Biochemist: We have an antibody Fv, with heavy chain HC and light chain LC, against a DUF488 family protein from Phormidium, or possibly one domain of it.

The target sequence: MSLRIQTSCYSKVPPSPRAICISRGMPRGKQYKRYWPLAPGPWFKSVDQDEYRRRYFAQLNQLDPVEVLCDLFELTGQLDPILLCYEPPGQFCHRRLFAEWINAQCPSWEIPEMK

The starting design: VH: QVQLQQSGPGLVKPSGTLSLTCAVSGASSTGYYFLSWVRQSPGRGLEWIGGIDYSLTTYYSPSLKSRVTMSVDQPKNQFSLHLTSVTAADTAVYYCARADQLVQYWGQGTLVTVSS VL: DIQLTQSPSSLSVSVGDRVTITCRASQALRLYLAWYQQKPGKAPKLLLYAIDVLQSGVPSRFSGSGSGTDFTLTISSLQPEDFATYYCQHNHKISFFGGGTKVEIK

Predicted structure:
């Protein structure tokens, strides 16, 4: 596939044309491109992991995934996006829930975490 | 599991109204979805007729817009197609479809013949 | 209105051939380009969406490419079950289908 999206964290990926913030906040002193529809809702600090998953998937289910992809590629100027949040690799975070949501609908489409 | 079942008459007189209904069962209805009608006449390819999104906004093919109406009966989980002033050119197999994000579901098709 | 012109309109091919079908749009489509397969007597089956993303259950011999107004569906090694008609589609609220490409197996 030529259409590739990856996930990573702010400690690994500095601001660049491919880098897109999908968290509610952004690292102090840095200016990433931002895509709000993939940021978790205001509930994100007040729920456990099970409820977080339920609410985040309900939020994603309101979106048209092709429109999301189109928006992300517009933001990067047609470069492969890297979706960013704070958590280091291996920790629970919504960037991996987005990958899971896409993969559940299209098993051949994997959105890898950058190594 | 999501299933789409089509119903409606297979024979319509010229100048009459073609009316079809698509019943949706097993769908999770709280997220983004798109409902549509597509037809295919003998010797022709696929032709998109129109659609309704989850917010109930309707979209119609520009070539059919003057003759087409679609509607949703939310309590019955059904959506319908009405095509007025039909001619022999409207003879086709009609398909209903539903898209839930990246997943599509199709009806089996209904042959509608416009004949005296 | 968006016009989608597919070429060729038909072709006869042998098992194992590489098949290439093109779709040209009257205006830029961004990512709103899909490909469908239809076998006789059956509803259309979505193969690819967003230009090059394979739908679940679609074999990896199918691939898509292109941008702007020019798009391609490729079957890397044709199989007997790939006998069908193929359609490109622009689908963003209002939708348009290409005229189709009939692939016949010799």
């Amino acid at each position: 596939m030529s259409l590739r999206i990856q996930t990573s964290c702010y400690s690994k990926v500095p601001p660049s044309p491919r880098a897109i913030c999908i968290s509610r906040g952004m690292p102090r002193g840095k200016q990433y491109k931002r895509y709000w529809p993939l940021a978790p809702g205001p509930w994100f600090k007040s729920v456990d992991q099970d409820e977080y998953r339920r609410r985040y998937f309900a939020q994603l289910n309101q979106l048209d995934p092709v429109e999301v992809l189109c928006d992300l590629f517009e933001l990067t100027g047609q470069l492969d996006p890297i979706l960013l949040c704070y958590e280091p690799p291996g920790q629970f975070c919504h960037r991996r829930l987005f990958a899971e949501w896409i993969n559940a609908q299209c098993p051949s489409w994997e959105i890898p975490e950058m190594k | 599991q999501v299933q789409l079942q089509q119903s409606g008459p297979g024979l319509v007189k010229p100048s009459g109204t073609l009316s079809l209904t698509c019943a949706v069962s097993g769908a999770s209805s709280t997220g983004y979805y798109f409902l549509s009608w597509v037809r295919q006449s003998p010797g022709r390819g696929l032709e998109w007729i129109g659609g309704i999104d989850y917010s109930l906004t309707t979209y119609y093919s520009p070539s059919l817009k003057s003759r087409v109406t679609m509607s949703v009966d939310q309590p019955k989980n059904q959506f319908s197609l009405h095509l007025t002033s039909v001619t022999a050119a409207d003879t086709a197999v009609y398909y209903c479809a539903r898209a839930d994000q990246l997943v599509q579901y199709w009806g089996q098709g209904t042959l509608v013949t416009v004949s005296s | 209105d968006i016009q989608l012109t597919q070429s060729p309109s038909s072709l006869s091919v042998s098992v194992g051939d590489r098949v290439t079908i093109t779709c040209r749009a009257s205006q830029a489509l961004r990512l709103y380009l899909a490909w469908y397969q239809q076998k006789p007597g059956k509803a259309p089956k979505l193969l690819l969406y967003a230009i090059d993303v394979l739908q679940s259950g679609v074999p990896s011999r199918f691939s898509g490419s292109g941008s702007g107004t020019d798009f391609t569906l490729t079957i890397s090694s044709l199989q007997p079950e790939d006998f069908a008609t193929y359609y490109c589609q622009h689908n963003h609220k209002i939708s348009f289908f290409g005229g189709g490409t009939k692939v016949e197996i010799k």

How does it sit?

Structural biologist: Every structure and every change in binding here is a prediction, with no measurement behind it. Numbering runs sequentially along each chain rather than by an antibody scheme, and residues without HC or LC belong to the target.

HC CDR1 and CDR3 gather around N61 to P65, a stretch of helix and loop. LC CDR1 lies against helical V66, L69 and C70, with a salt bridge from LC R30 to E74. LC CDR2 reaches the target's N terminus and the segment from C106 to W109.

Biochemist: Take HC L102I with LC L31I, Y49W and L54M. HC L102 rests on P65 and Q105, and LC L31 on L69 and C70. Framework LC Y49 grazes V66 and C106, and the LC L54 backbone hydrogen-bonds to S108. Is this variant a stronger binder than the start?

Structural biologist: No, it is predicted to be far weaker, so the start remains the incumbent, our best so far. No reliable pose emerges. Branched isoleucines or a bulky tryptophan might fit poorly, but no single mutation can be blamed.

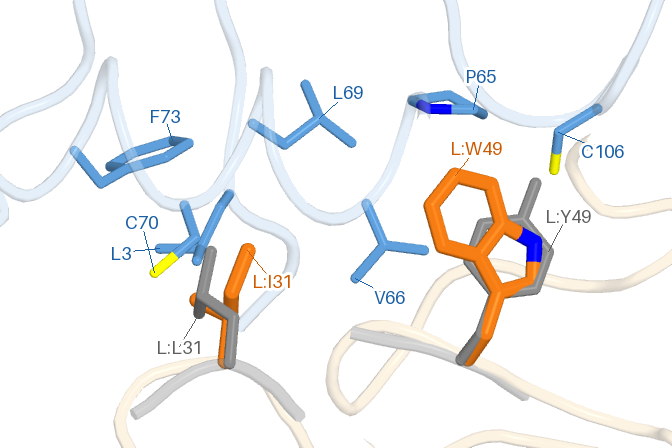
LC L31I and Y49W near V66, L69, C70 and C106, with old side chains gray, new ones orange and target residues blue. Here and below, any dashes link polar atoms that lie close in one sampled model; the description keeps to bonds found in a majority of the models.

Biochemist: How is the favourability of binding affected by LC L54Y, at the CDR2 position whose backbone bonds to S108?

Structural biologist: It is essentially unaffected in the prediction, and the incumbent stays. The tyrosine only brushes C106 and S108, the backbone bond is gone, and LC Y32 picks up E67. That bond seems dispensable.

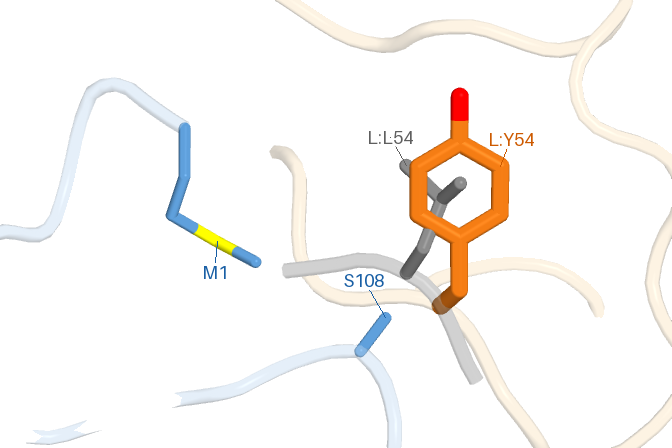
LC L54Y with target M1 and S108.

Biochemist: Next door, LC V53 lies against C106 and W109. Does LC V53Y improve recognition?

Structural biologist: No, predicted recognition is about the same, so we keep valine. Tyrosine hydrogen-bonds to the L3 backbone and contacts L3, L69 and W109, while HC L102 also reaches W109. The new contacts may merely offset leaving C106 and the cost of burying a polar group.

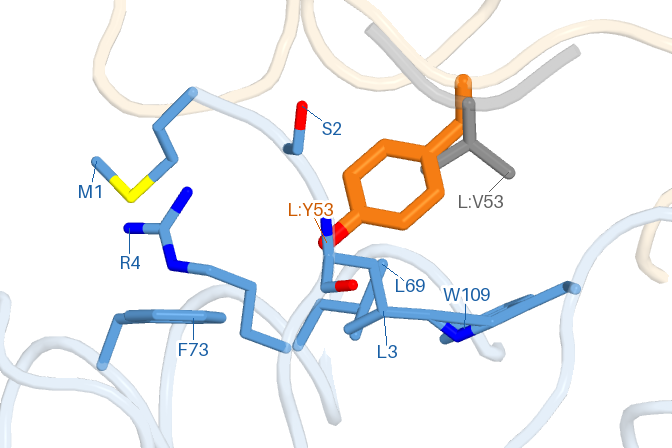
LC V53Y with target L3, L69 and W109.

Biochemist: Consider HC Y32R and L102I with LC Y32S and D52T. HC Y32 makes a backbone-to-backbone hydrogen bond with N61 and covers Q62, L63 and D64. HC L102 meets P65 and Q105, LC Y32 covers V66 and C70, and LC D52 hydrogen-bonds to S2. Would these hurt?

Structural biologist: Yes, they are predicted to hurt badly, and none is kept. There is no trustworthy pose to inspect. Removing an interface ring from each chain is a plausible cause, though unproven.

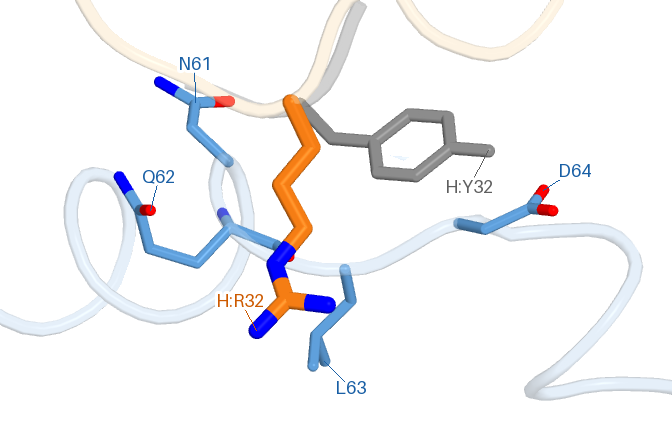
HC Y32R, laid onto the earlier design's pose, with target N61 to D64.

Biochemist: HC Q101, in CDR3, hydrogen-bonds to the backbone of N61 and L63 and leans on N61 and P65. If the incumbent acquires HC Q101N, which way does binding move?

Structural biologist: Sharply downward, most likely, so glutamine stays. The pose becomes too uncertain to read. Asparagine offers the same amide one carbon shorter, which suggests that reach matters here.

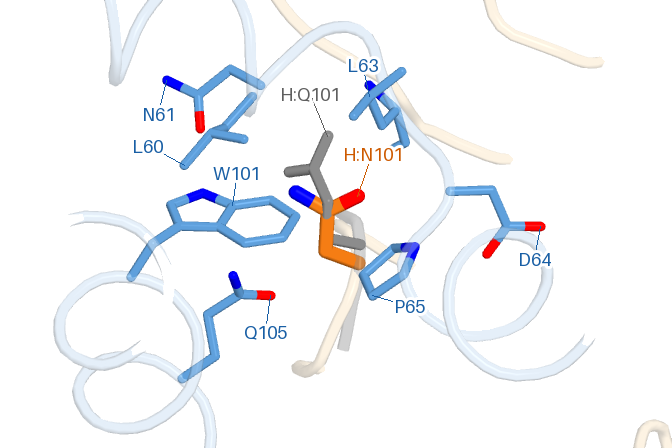
HC Q101N, laid onto the earlier design's pose, with target N61, L63 and P65.

Biochemist: Now HC T30S, Y54N, S55T and Q101K. The HC T30 backbone bonds to Q62, HC Y54 skims Q62, HC S55 has no steady partner, and HC Q101 holds the N61 and L63 backbone. Harmful or helpful?

Structural biologist: Helpful, by prediction, and this becomes the incumbent. HC K101 lies along N61, P65 and W101. HC S30 and N54 only graze Q62, and HC T55 makes no lasting contact. HC L102 gains W109 and LC Y49 settles on V66, while HC Y32 loses Q62. Lysine's long carbon chain may suit the proline and tryptophan surface, but the credit belongs to the whole set.

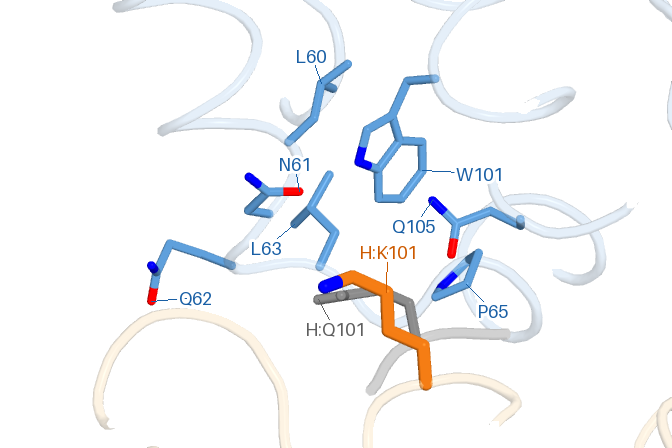
HC Q101K with target N61, P65 and W101.

Biochemist: Try HC N54L and K101Q with LC L29I and L31F. HC N54 grazes Q62, HC K101 spans N61, P65 and W101, LC L29 has no steady contact, and LC L31 sits on L69 and C70. Is this stronger than the incumbent?

Structural biologist: No, far weaker in the prediction, and we discard it. HC Q101 recovers its backbone bonds but does not reach W101. HC L54, S30 and Y32 all engage Q62, LC F31 adds M1 and F73, and LC I29 stays clear. Those added contacts don't explain the drop. Losing lysine may contribute.

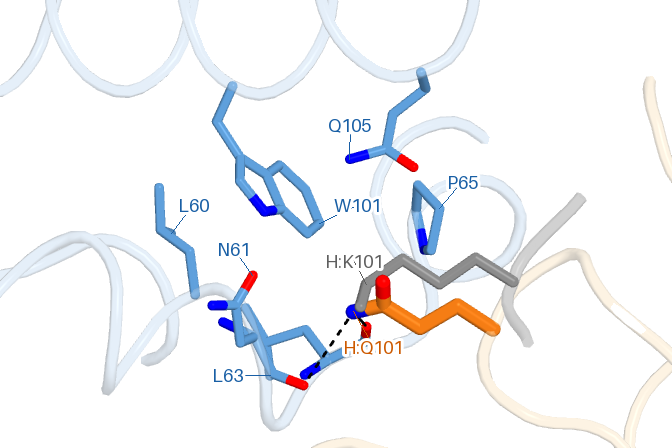
HC K101Q with target N61, L63, P65 and W101.

Biochemist: HC A99, in CDR3, has no steady contact with the target. What does HC A99R do to the favourability of binding?

Structural biologist: It is predicted to go up, giving a new incumbent. Arginine forms a salt bridge with D64, HC Y32 regains Q62, and HC N54 hydrogen-bonds to the Q62 backbone. This mutation stands alone, so the gain is its own, probably because a long, positive side chain reaches a carboxylate that alanine cannot.

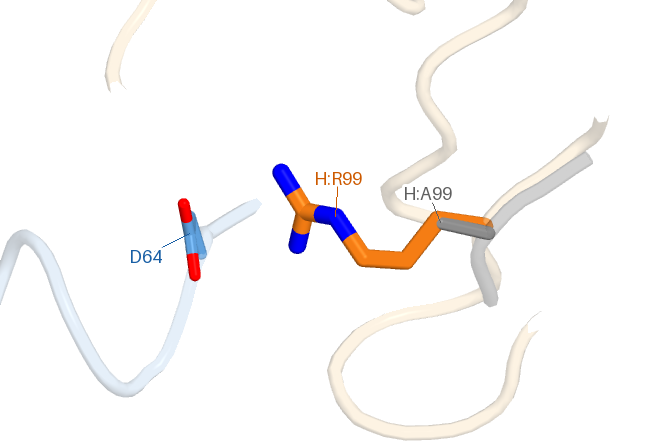
HC A99R with target D64.

Biochemist: In this incumbent, HC Y32 has its backbone bond to N61, covers Q62 to D64 and also hydrogen-bonds to D64. Does HC Y32N improve recognition?

Structural biologist: No, predicted recognition worsens greatly, so tyrosine stays. Asparagine manages only a hydrogen bond to the Q62 backbone. HC K101 gains a bond to N61, but HC N54 loses its bond to Q62, and the incumbent's salt bridge from LC K93 to E67 breaks. A small amide apparently cannot replace the ring's broad coverage.

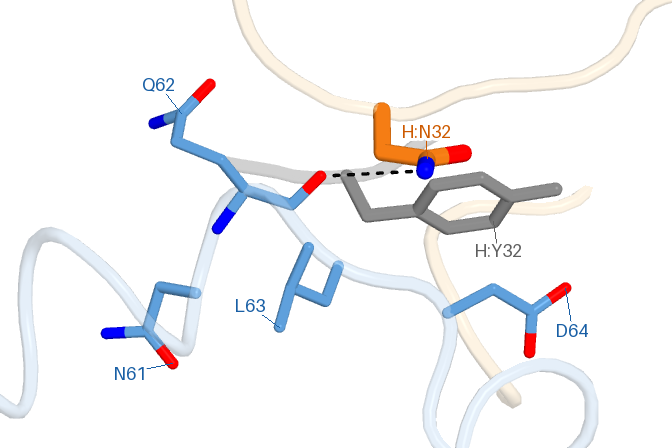
HC Y32N with target N61 to D64.

Biochemist: Would HC Y32R alone, replacing that same ring over Q62 to D64, hurt how the binder sticks?

Structural biologist: Yes, it is predicted to hurt a great deal, and it is dropped. Arginine contacts D64 and pairs with E67, and LC R30 reaches Q78. But the backbone bond to N61 goes, HC N54 loses its Q62 bond, and HC K101 leaves P65 and W101. A salt bridge seems poor compensation for a tyrosine that may also position its neighbours.

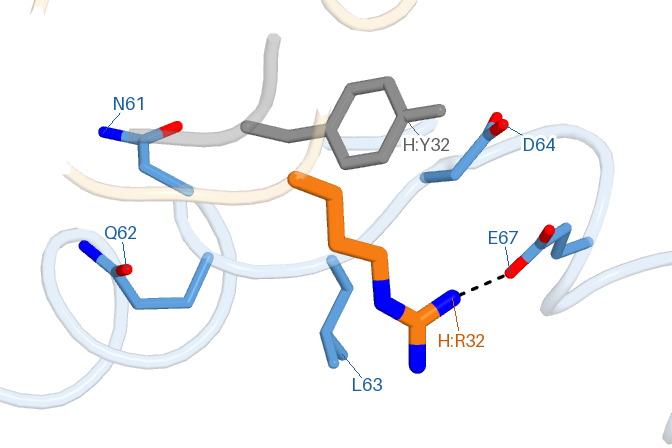
HC Y32R with target N61 to D64 and E67.

Biochemist: LC L31 now lies across V66, L69 and C70. Suppose the incumbent acquires LC L31P. Where does binding go?

Structural biologist: Downward, most likely, so leucine is retained. Proline touches L69, C70 and W109, and the pose shifts. LC R30 trades E74 for F73, Q78 and D80, LC K93 loses E67, and HC K101 loses W101. Proline constrains the backbone and lacks an amide hydrogen, so it may reshape CDR1 and unseat the binder.

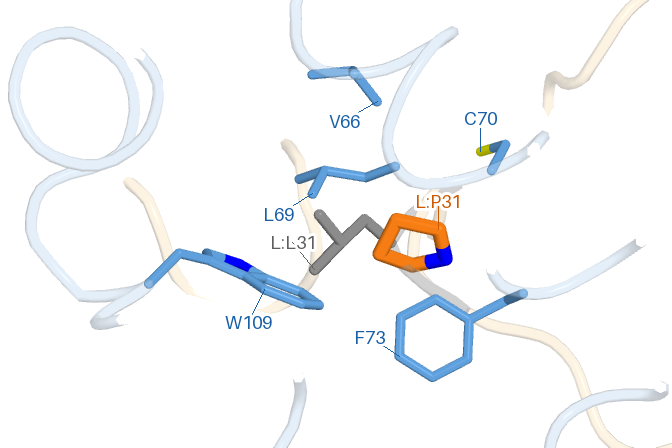
LC L31P, with the old binder laid onto the new pose, near target V66, L69, C70 and W109.

Biochemist: HC L102 now rests on Q105 and W109. Is HC L102I by itself harmful or helpful?

Structural biologist: Neither. It is predicted to be roughly neutral, and the incumbent stands. Isoleucine keeps Q105 but gives up W109, which LC A50 picks up, while LC Y32 loses E67. Either aliphatic shape seems acceptable. That points toward the other mutations in the earlier combinations containing it, although the background differs.

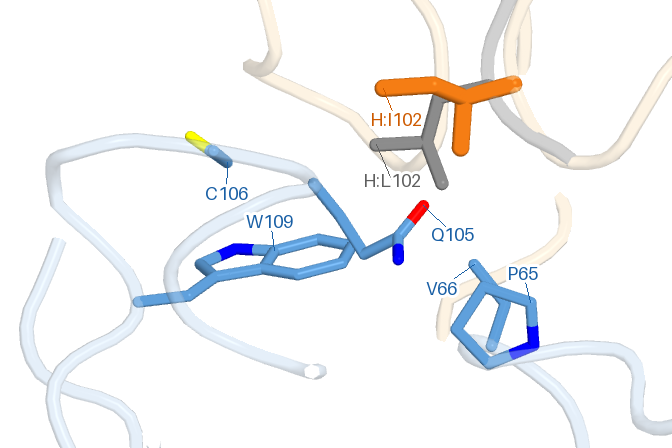
HC L102I with target P65, Q105 and W109.

Biochemist: Take HC Y32W with LC R30K, Y32N and Y49N. HC Y32 holds N61 to D64, LC R30 pairs with E74, LC Y32 covers V66, E67 and C70, and LC Y49 touches V66. Is this a stronger binder?

Structural biologist: No, it is expected to be much weaker and is not adopted. The pose moves, leaving HC W32 without a steady contact. LC K30 merely brushes Q78 and D80, and LC N32 brushes C70, though LC N49 keeps V66 and LC L31 gains F73. HC N54, K101 and L102 lose Q62, W101 and W109, respectively. Several supports probably fail together, so we cannot judge tryptophan separately.

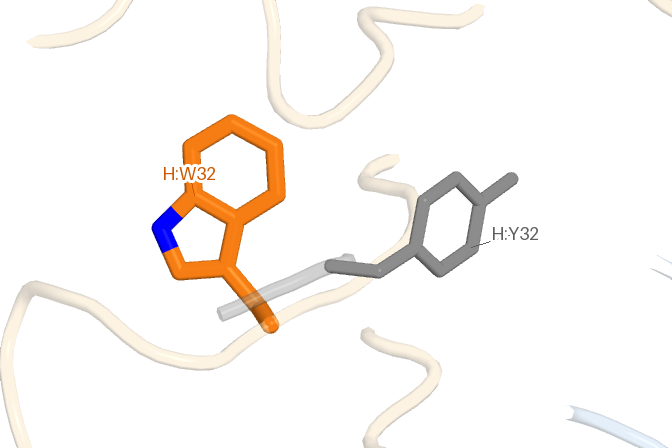
HC Y32W, with the old binder laid onto the new pose and no target residue close enough to draw.

Biochemist: What about HC G31K, Y32M and K101Y with LC D52G? HC G31 skims N61 and Q62, and HC Y32 holds N61 to D64. HC K101 bonds to the N61 backbone and lies on P65 and W101, while LC D52 now touches M1. How is favourability affected?

Structural biologist: It falls steeply in the prediction, so nothing carries forward. In a shifted pose, HC Y101 keeps lysine's contacts and adds Q105, but HC M32 retains only L63 and D64, without hydrogen bonds. HC K31 still just skims the surface, and LC G52 loses M1. The LC contacts rearrange, breaking the bridge to E67. Losing HC Y32 fits the earlier results, though it is not isolated here.

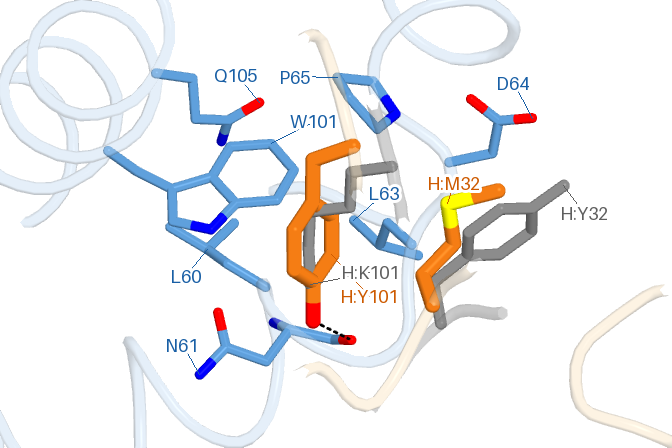
HC K101Y and Y32M with target N61, L63, D64, P65, W101 and Q105.

Biochemist: Consider HC Y32F, R99F and L102I with LC D52G. HC Y32 and R99 both bond to D64, HC L102 meets Q105 and W109, and LC D52 touches M1. Does recognition improve?

Structural biologist: No, predicted recognition is far worse, and the incumbent holds. HC F32 preserves the ring contacts and the backbone bond to N61 but has no hydroxyl for D64, and HC F99 finds no steady partner. HC I102 meets P65, Q105 and C106, while LC G52 hardly reaches M1. HC N54 and K101 also lose their bonds to the target backbone. Stripping D64 of both polar partners is a likely contributor.

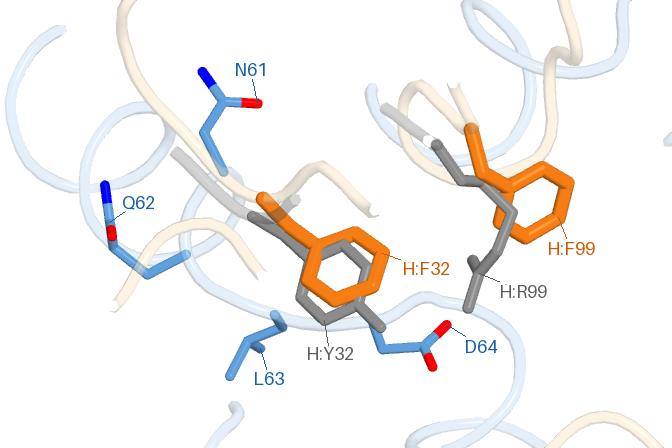
HC Y32F and R99F with target N61 to D64.

Biochemist: Which design is best overall?

Structural biologist: The one carrying HC T30S, Y54N, S55T, A99R and Q101K, with LC unchanged. It is predicted to bind far better than the start, and its modelled interface is confident.

Its sequence: VH: QVQLQQSGPGLVKPSGTLSLTCAVSGASSSGYYFLSWVRQSPGRGLEWIGGIDNTLTTYYSPSLKSRVTMSVDQPKNQFSLHLTSVTAADTAVYYCARRDKLVQYWGQGTLVTVSS VL: DIQLTQSPSSLSVSVGDRVTITCRASQALRLYLAWYQQKPGKAPKLLLYAIDVLQSGVPSRFSGSGSGTDFTLTISSLQPEDFATYYCQHNHKISFFGGGTKVEIK

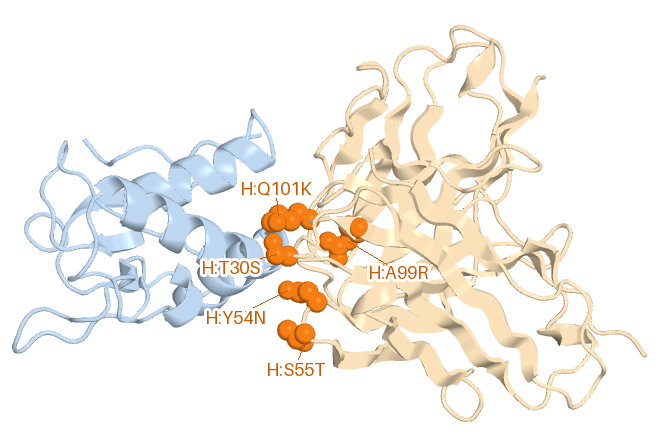
The whole final complex, with the target pale blue, the binder pale orange and side chains that differ from the start as orange spheres.

Biochemist: So what does this target want from a binder?

Structural biologist: The predictions favor a close grip on N61 to P65. That means tyrosine at HC 32 to cover the stretch and arginine at HC 99 to pair with D64. HC 101 appears to need length, with lysine reaching P65 and W101, though its benefit is only seen in combination. HC N54 adds a bond to the Q62 backbone.

The favored design also covers the helix from V66 to C70 with LC L31 and the rings of LC Y32 and Y49, while LC R30 and K93 pair with E74 and E67. There is latitude at HC 102 for isoleucine, and at LC 53 or 54 for tyrosine, without predicted gain.

The predictions argue against asparagine or arginine at HC 32, asparagine at HC 101, proline at LC 31, and probably leaving D64 unpartnered. An added contact tends to count for little when the established ones are disturbed.